# Mutating a minibinder against a UspA domain protein

The target was a UspA domain protein: MQNILVGYDGSPSARHAVTFAVDLARRFDARLHVLVVARAPDWGAIELERREMVDYELRHANEVLDEVKARLASSNEYPAFDLVIGQPAKEIVLYAEQHDIDHLVVGHRGHTPFDRWLIGSVARQVLAYAPCAVTIVRDPSTMKKRQAKSGQHAADERPLV

The starting minibinder was: MPAYEEYVIVYPAKYKEGSEDYKEYMKLLKELGVEPEGDIESDELMDELDDLGDDIARLISFMRSKGSASESNLKVLASLIERFIEILEELKRQ

Backbone model:
Amino acid sequence: MQNILVGYDGSPSARHAVTFAVDLARRFDARLHVLVVARAPDWGAIELERREMVDYELRHANEVLDEVKARLASSNEYPAFDLVIGQPAKEIVLYAEQHDIDHLVVGHRGHTPFDRWLIGSVARQVLAYAPCAVTIVRDPSTMKKRQAKSGQHAADERPLV
Amino acid sequence: MPAYEEYVIVYPAKYKEGSEDYKEYMKLLKELGVEPEGDIESDELMDELDDLGDDIARLISFMRSKGSASESNLKVLASLIERFIEILEELKRQ
């Protein structure tokens, strides 16, 4: 194992995916690649507002990239950081093909709150199309909160997440 | 530095049985105390719903950051919500 890629979008599951990817890279003495994908809008919008949306998404993606650079600044890994525009799963798979990635790490879901228990479309598509081994990671803190609050759940309608 | 308890592996990588990479990967998981969860589930309709939910959230976030919502973006949002509802109705039929 020589090249490890982690896809990063700043979501809780992606943060934990980065932590695992660092541990994996250290274990194998591998190069770590961190990819942030600015998701291009693919719905029909007026051309002017589309450009404003692209600029918004790029600013957000650059903030996400700066945040993960800061998180990993103290690591001995010296990751290769990159940012691309496109559809997340497609760009992640394309990067893995172009850079001879041996192991791909992704969070089990992005930012959407709908299905914390199911894998998201990005993780599913990466698993289906990746040219290499894939590890899918999730945030364990929601599990601990639910287990810790099981005796108090009758007093609350539902826990916040 | 994050603790190894700050993640759960939902899908551990599959390697050819007996490879050196597989042995070392499995050692790492054992040392980290990571137990893989059971089978992962996926669904094409849930994937489409997830993608639409993300698009809806991003469009709302954009309109909030701008401080206004144009008529064209409200029409796009309404269209995304209509597709979202169509997928929900299809899931209910399963």

All structures and outcomes here came from prediction, and none was measured at the bench.

## Step 1: Pro2Ser, Ile9Ser, Tyr25Phe, Ser42Phe

Serines in place of Pro2 and Ile9, with phenylalanines in place of Tyr25 and Ser42, presumably made the binder inferior to the starting design. Without a hydroxyl, position 25 in the first helix lost its hydrogen bond to target Thr135, and the ring left target Phe20. The binder shifted, breaking the backbone bond between its Tyr11 and target Ile136. The hydroxyl was a plausible cause, though not an isolated one. The starting design remained the template, the best design so far.

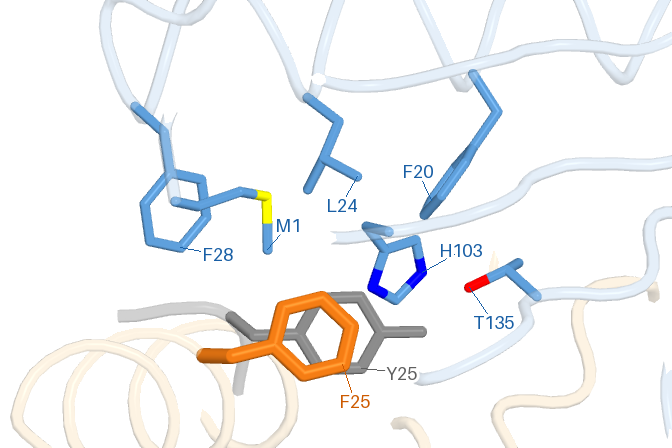
Phenylalanine (orange) in place of Tyr25 (gray), with target residues including Phe20, His103 and Thr135 in blue. These views use one predicted model apiece and draw its polar contacts as dashes; only those that persist from model to model count as bonds in the text.

## Step 2: Pro12Val, Asp43Asn, Asp47Asn, Asn73Gln

With valine in place of Pro12, asparagines in place of Asp43 and Asp47, and glutamine in place of Asn73, predicted binding went up. Position 47 in the second helix gave up a salt bridge to target Arg124, and the new side chains only grazed the target. The benefit may have been indirect, since binder Tyr25 now reached target Phe28 and binder Met46 reached target Phe114. All four mutations entered the template.

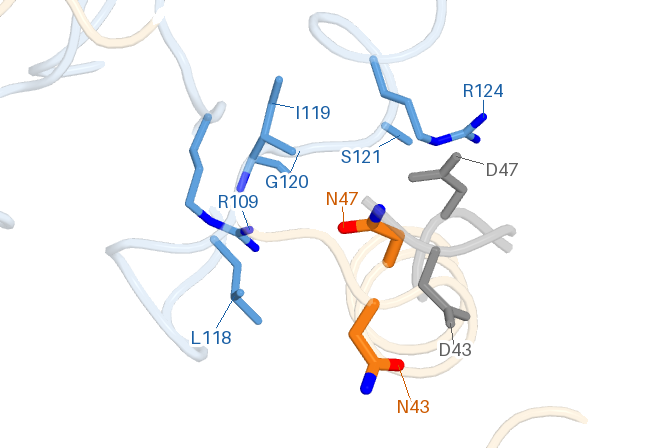
Asparagines in place of Asp43 and Asp47, beside target Leu118, Ser121 and Arg124.

## Step 3: Glu5Trp, Glu6Tyr, Tyr25Ile, Asn47Trp

The variant with tryptophans in place of Glu5 and Asn47, tyrosine in place of Glu6 and isoleucine in place of Tyr25 was predicted to lose affinity. Binder Trp47 leaned on target Arg124, but the new aromatics at 5 and 6 found no steady partner. Ile25 lacked the tyrosine's bond to target Thr135 and its packing against target Phe20, Leu24 and Phe28, while binder Leu29 and Leu32 also left Phe20. This again suggested that Tyr25 helped seat the first helix, and the template kept it.

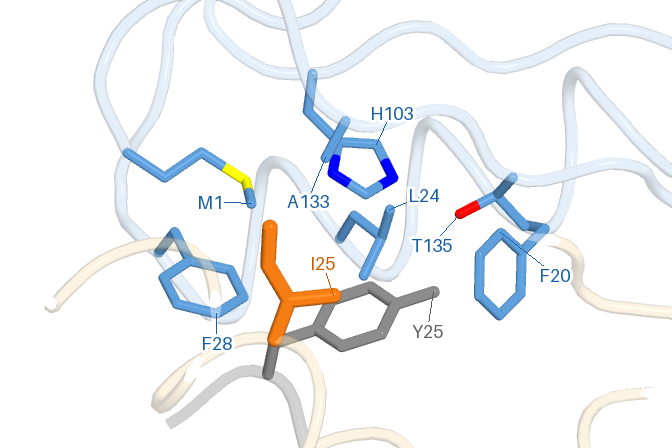
Isoleucine in place of Tyr25, among target Phe20, Leu24, Phe28 and Thr135.

## Step 4: Tyr11Val

With valine in place of Tyr11, computed affinity came out even with the template, which was retained. Either residue in this binder strand lay against target Leu127 and Ile136 and bonded to the Ile136 backbone, so the ring appeared dispensable here.

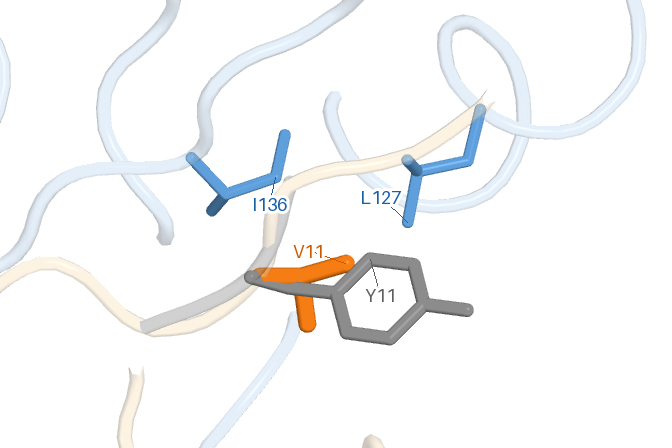
Valine in place of Tyr11, with target Leu127 and Ile136.

## Step 5: Val76Ala

For alanine in place of Val76, the predicted verdict was neutral, and the template stood. The smaller side chain still reached target Trp43 from the third helix, which probably explained the tolerance.

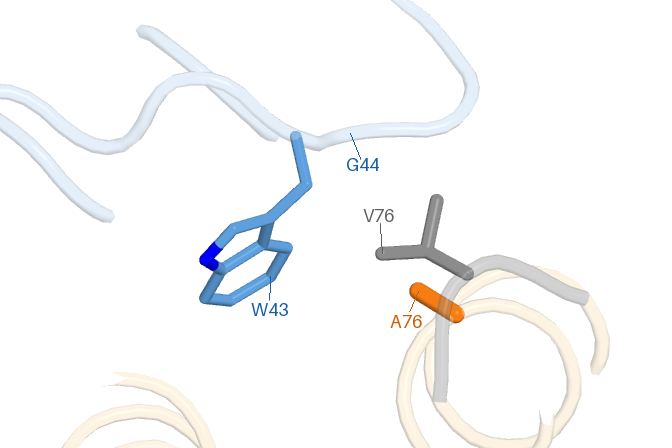
Alanine in place of Val76, near target Trp43 and Gly44.

## Step 6: Glu24Gln

Glutamine in place of Glu24 presumably left the binder on par with the template, and was not adopted. The amide stayed against target Phe28 but gave up the salt bridge to target Arg27, so that charge pair seemed to contribute little by itself.

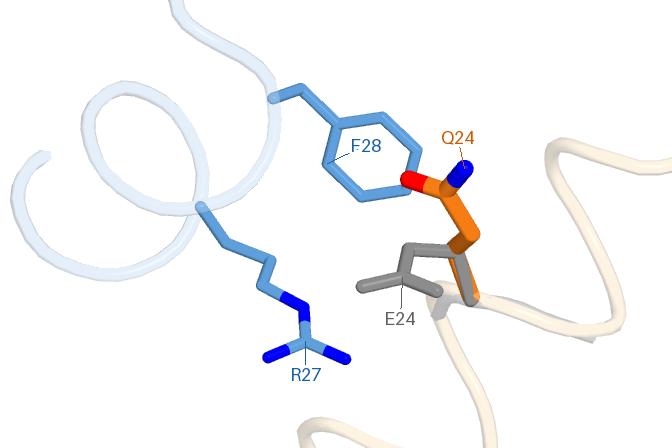
Glutamine in place of Glu24, beside target Arg27 and Phe28.

## Step 7: Met1Pro, Ala13Gln, Glu41Gln

With proline in place of Met1 and glutamines in place of Ala13 and Glu41, modelled binding stayed put. Positions 13 and 41 kept their main-chain bonds to target Val134 and Ile119, respectively. Binder Gln13 added a hydrogen bond to the backbone of target Leu127, perhaps offset by binder Lys14 losing one to target Ala128. The template was unchanged.

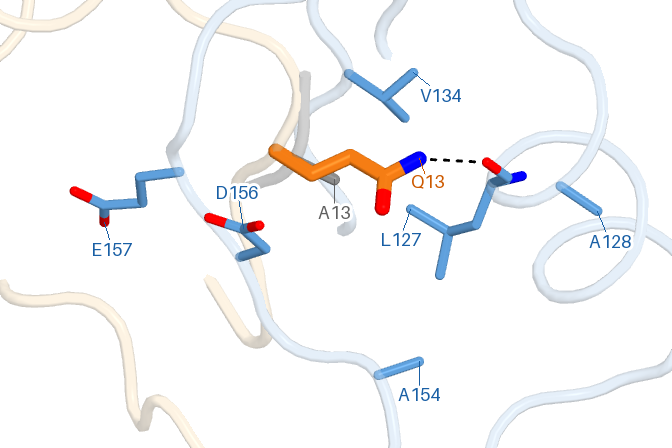
Glutamine in place of Ala13, near target Leu127, Ala128 and Val134.

## Step 8: Glu5Leu, Leu32Glu, Glu41Met

The variant with leucine in place of Glu5, glutamate in place of Leu32 and methionine in place of Glu41 lost predicted affinity and was dropped. Position 32 traded hydrophobic contact with target Phe20 for a salt bridge to target Arg27, which in turn lost its bridge to binder Glu24. Position 41 no longer bonded to the backbone of target Ile119. Either change could have outweighed the new charge pairing.

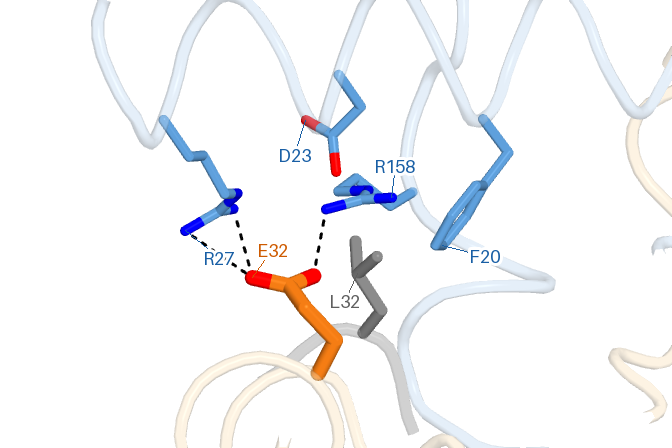
Glutamate in place of Leu32, with target Phe20, Asp23 and Arg27.

## Step 9: Met1Asn, Ile40Phe, Met46Asp, Asn47Gln

With asparagine in place of Met1, phenylalanine in place of Ile40, aspartate in place of Met46 and glutamine in place of Asn47, expected affinity came out level with the template. The binder moved, but its Phe40 rested on target Ile119 as the isoleucine had. Position 46 exchanged packing against target Phe114 and Leu118 for a salt bridge to target Arg116, and binder Gln47 hydrogen-bonded to target Arg124. The trades apparently balanced, and none was kept.

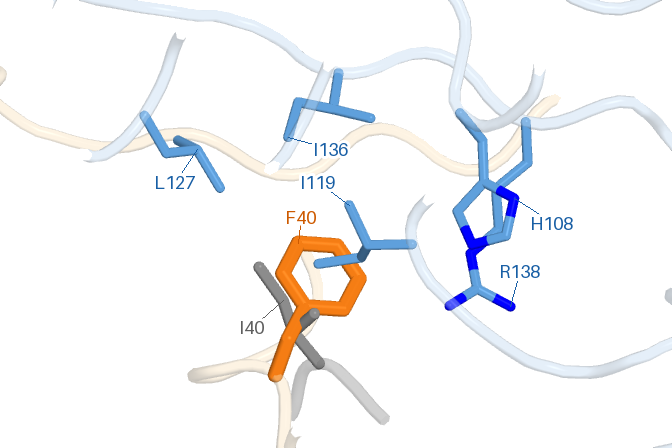
Phenylalanine in place of Ile40, near target His108, Ile119 and Leu127.

## Step 10: Ile9Ser

For serine in place of Ile9 alone, the computed verdict was a gain. The isoleucine, just before the binder's strand, had only brushed target Ile136 and Val137. Serine made a backbone-to-backbone hydrogen bond with target Arg138, and binder Val10 settled against Val137. A smaller residue may have let the main chain approach and extend the strand pairing. The same mutation had been in the losing set of step 1, a reminder that a group's outcome need not apply to each member. It now joined the template.

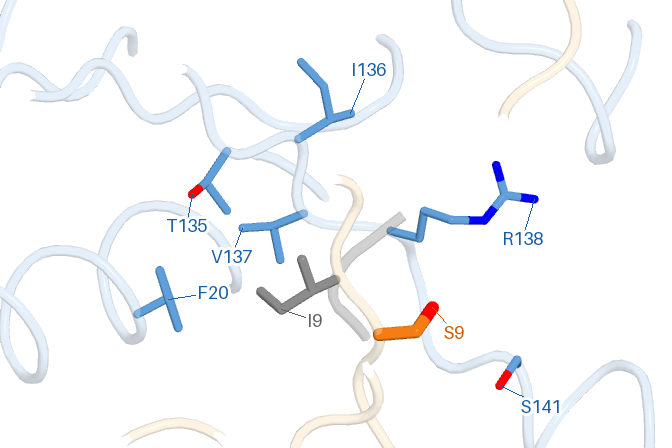
Serine in place of Ile9, alongside target Ile136, Val137 and Arg138.

## Step 11: Tyr15Met, Glu41His, Leu80Phe

Methionine in place of Tyr15, histidine in place of Glu41 and phenylalanine in place of Leu80 presumably made the binder superior to the template. In the binder's loops, Met15 stayed on target His103 and Ala133 while leaving target Met1, and His41 preserved the backbone bond to target Ile119. Binder Phe80 reached target Trp43, where leucine had made no steady contact. That aromatic packing was an attractive explanation, but it was never tested alone. All three were carried forward.

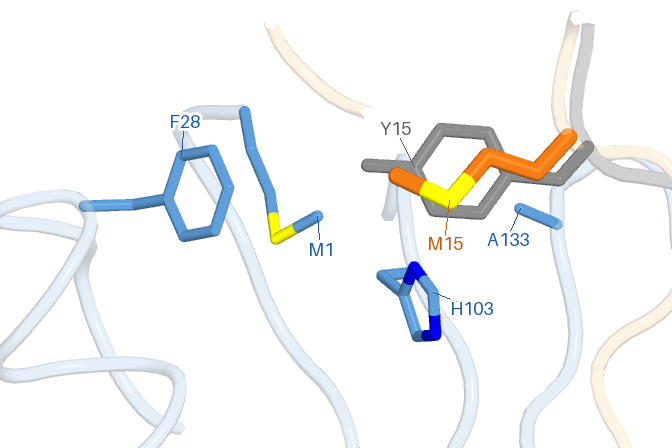
Methionine in place of Tyr15, with target Met1, His103 and Ala133.

## Step 12: Tyr11Val, Ala13Val, Met46Leu

With valines in place of Tyr11 and Ala13 and leucine in place of Met46, predicted binding went down. Both valines kept their backbone bonds, and contact with target Leu127 passed from position 11 to 13. Binder Leu46 held target Leu118 but not Phe114, although neutral variants had also lost that contact. Perhaps more telling, binder His41 lost its bond to target Ile119 and binder Asn47 left target Gly120 and Ser121. The template stayed as it was.

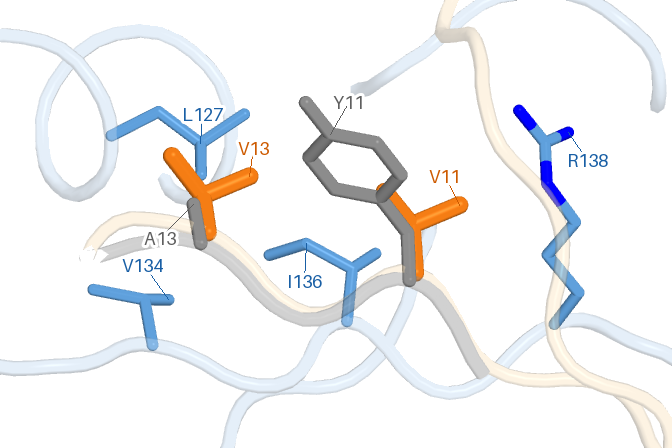
Valines in place of Tyr11 and Ala13, beside target Leu127, Val134 and Ile136.

## Step 13: Val10Glu, Asp21Met, Leu32Ile

The variant with glutamate in place of Val10, methionine in place of Asp21 and isoleucine in place of Leu32 was predicted to lose a great deal of affinity and was discarded. It could not be placed reliably on the target, so only the old contacts offered clues. Val10 had nestled against target Phe20, Thr135 and Val137, a largely nonpolar site where burying a charge would probably be costly. Asp21 had bonded to the backbone of target Met1, and Leu32 had lain against target Phe20 and Asp23, so those mutations could also have contributed.

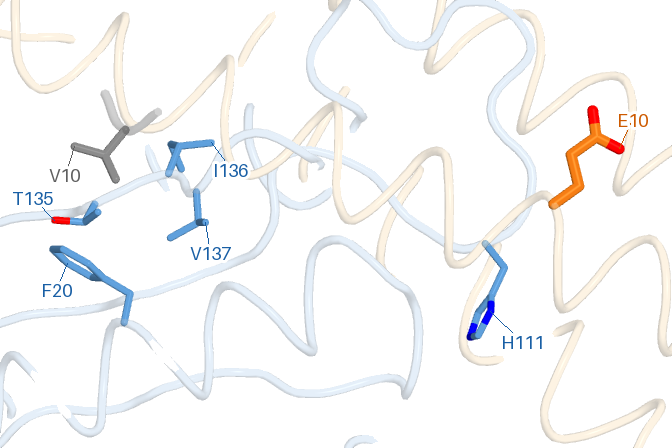
Glutamate in place of Val10, overlaid on the earlier design's pose, with target Phe20, Thr135 and Val137.

## Step 14: Glu6Leu, Met15Glu, Leu32Tyr, Asp51Met

With leucine in place of Glu6, glutamate in place of Met15, tyrosine in place of Leu32 and methionine in place of Asp51, modelled affinity came out far behind the template. Position 6 lost target Pro140, position 15 lost target His103 and Ala133, and position 51 touched target Ser121 without its former hydrogen bond. Binder Tyr32 gained a bond to target Asp23, but the binder shifted, parting its Ser9 from target Arg138 and its Val10 from target Phe20 and Thr135. Loosening at both ends of the strand probably contributed, and nothing was retained.

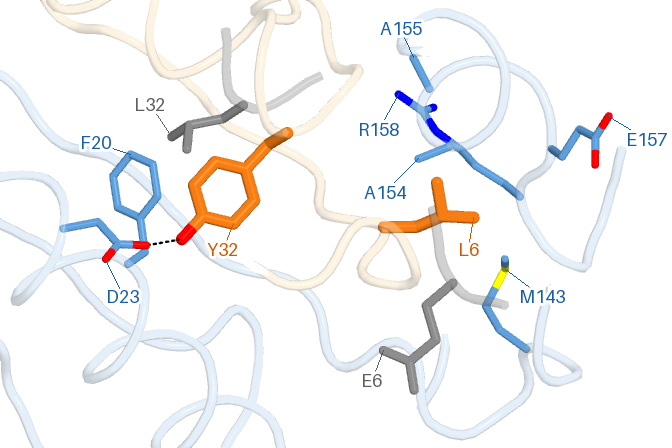
Leucine in place of Glu6 and tyrosine in place of Leu32, with the old binder overlaid on the new pose and target Phe20 and Asp23 drawn.

## Step 15: Leu29Glu, Ser42Asp, Arg58Ala, Ser70Gln

For glutamate in place of Leu29, aspartate in place of Ser42, alanine in place of Arg58 and glutamine in place of Ser70, the predicted verdict was a large loss. Binder Ala58 touched target Trp43 and avoided the like charge of target Arg39, but forfeited a salt bridge to target Glu57. Position 29 left target Phe20, and position 70 lost its hydrogen bond to target Glu49. Closer contact of binder Asp42 with target Ile119 and Arg124 apparently could not compensate, and the template stood.

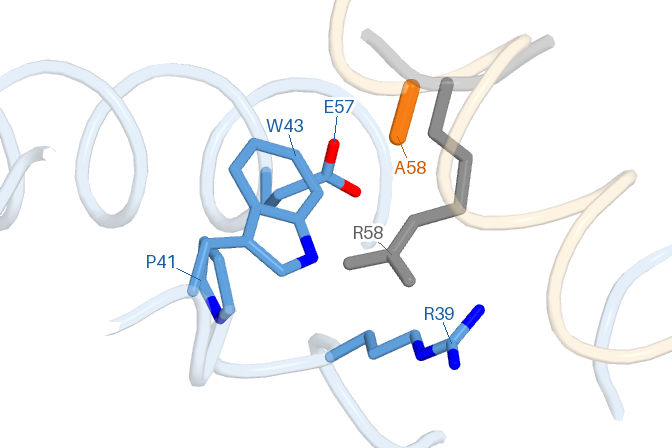
Alanine in place of Arg58, among target Arg39, Trp43 and Glu57.

## Step 16: Ala13Met, Lys27Tyr, Asp50Leu, Ser61Trp

Methionine in place of Ala13, tyrosine in place of Lys27, leucine in place of Asp50 and tryptophan in place of Ser61 presumably made the binder far inferior to the template. Positions 13, 27 and 61 added packing against target Leu127, Arg27 and Tyr56, respectively. However, Asp50 had sat against target Pro113 and Phe114 and bonded to the latter's backbone, whereas leucine, with no polar group to offer, lay on target Leu118. Binder Asn47 and Leu49 also lost contacts, suggesting that a poorer fit to this target loop outweighed the added packing. The variant was set aside.

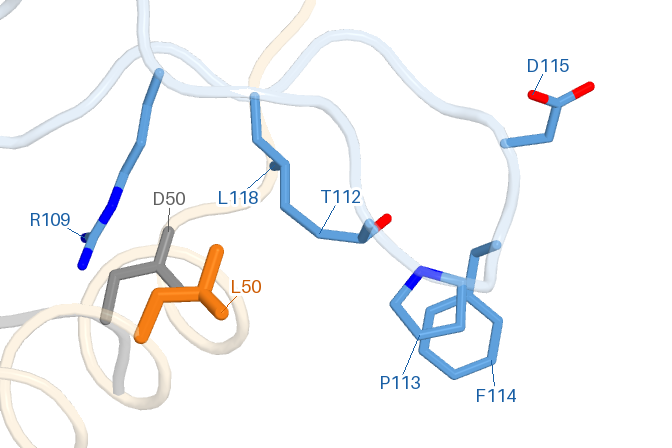
Leucine in place of Asp50, near target Pro113, Phe114 and Leu118.

## The final design and what this target wants

The best design was the template from step 11, predicted to bind far better than the start: MPAYEEYVSVYVAKMKEGSEDYKEYMKLLKELGVEPEGDIHSNELMNELDDLGDDIARLISFMRSKGSASESQLKVLASFIERFIEILEELKRQ

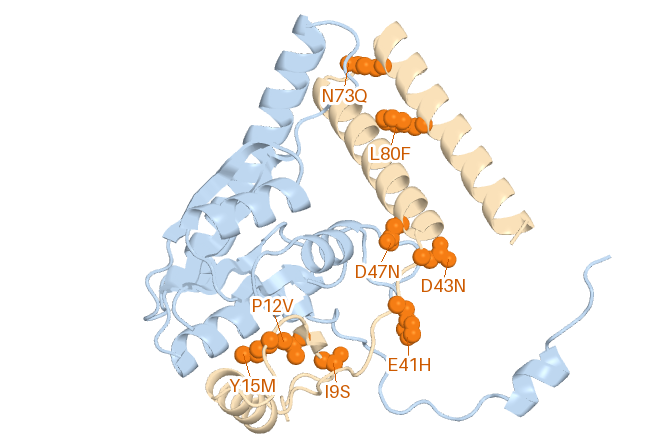
The final complex, with the target pale blue, the binder pale orange and side chains that differ from the start as orange spheres.

This binder carried the new residues Ser9, Val12, Met15, His41, Asn43, Asn47, Gln73 and Phe80. Only Ser9 was tested alone, so most of the preferences below were inferred from grouped mutations.

The predictions favored a binder strand paired with the target backbone from Val134 to Arg138, with serine at 9 and nonpolar side chains at 10 and 15. In the first helix, they favored tyrosine at 25, offering both a ring and a hydroxyl for target Thr135, and leucines at 29 and 32 over target Phe20.

Further along, they favored a backbone bond from position 41 to target Ile119, and aspartates at 50 and 51 to hydrogen-bond with target Phe114 and Ser121. The best design also set an aromatic at 80 against target Trp43, arginine at 58 against target Glu57 and serine at 70 against target Glu49.

Individually, Val11, Gln24 and Ala76 were tolerated in the binder. The predictions disfavored variants that replaced Tyr25, put glutamate at the hydrophobic positions 10, 15, 29 or 32, or exchanged the aspartates at 50 or 51 for nonpolar side chains.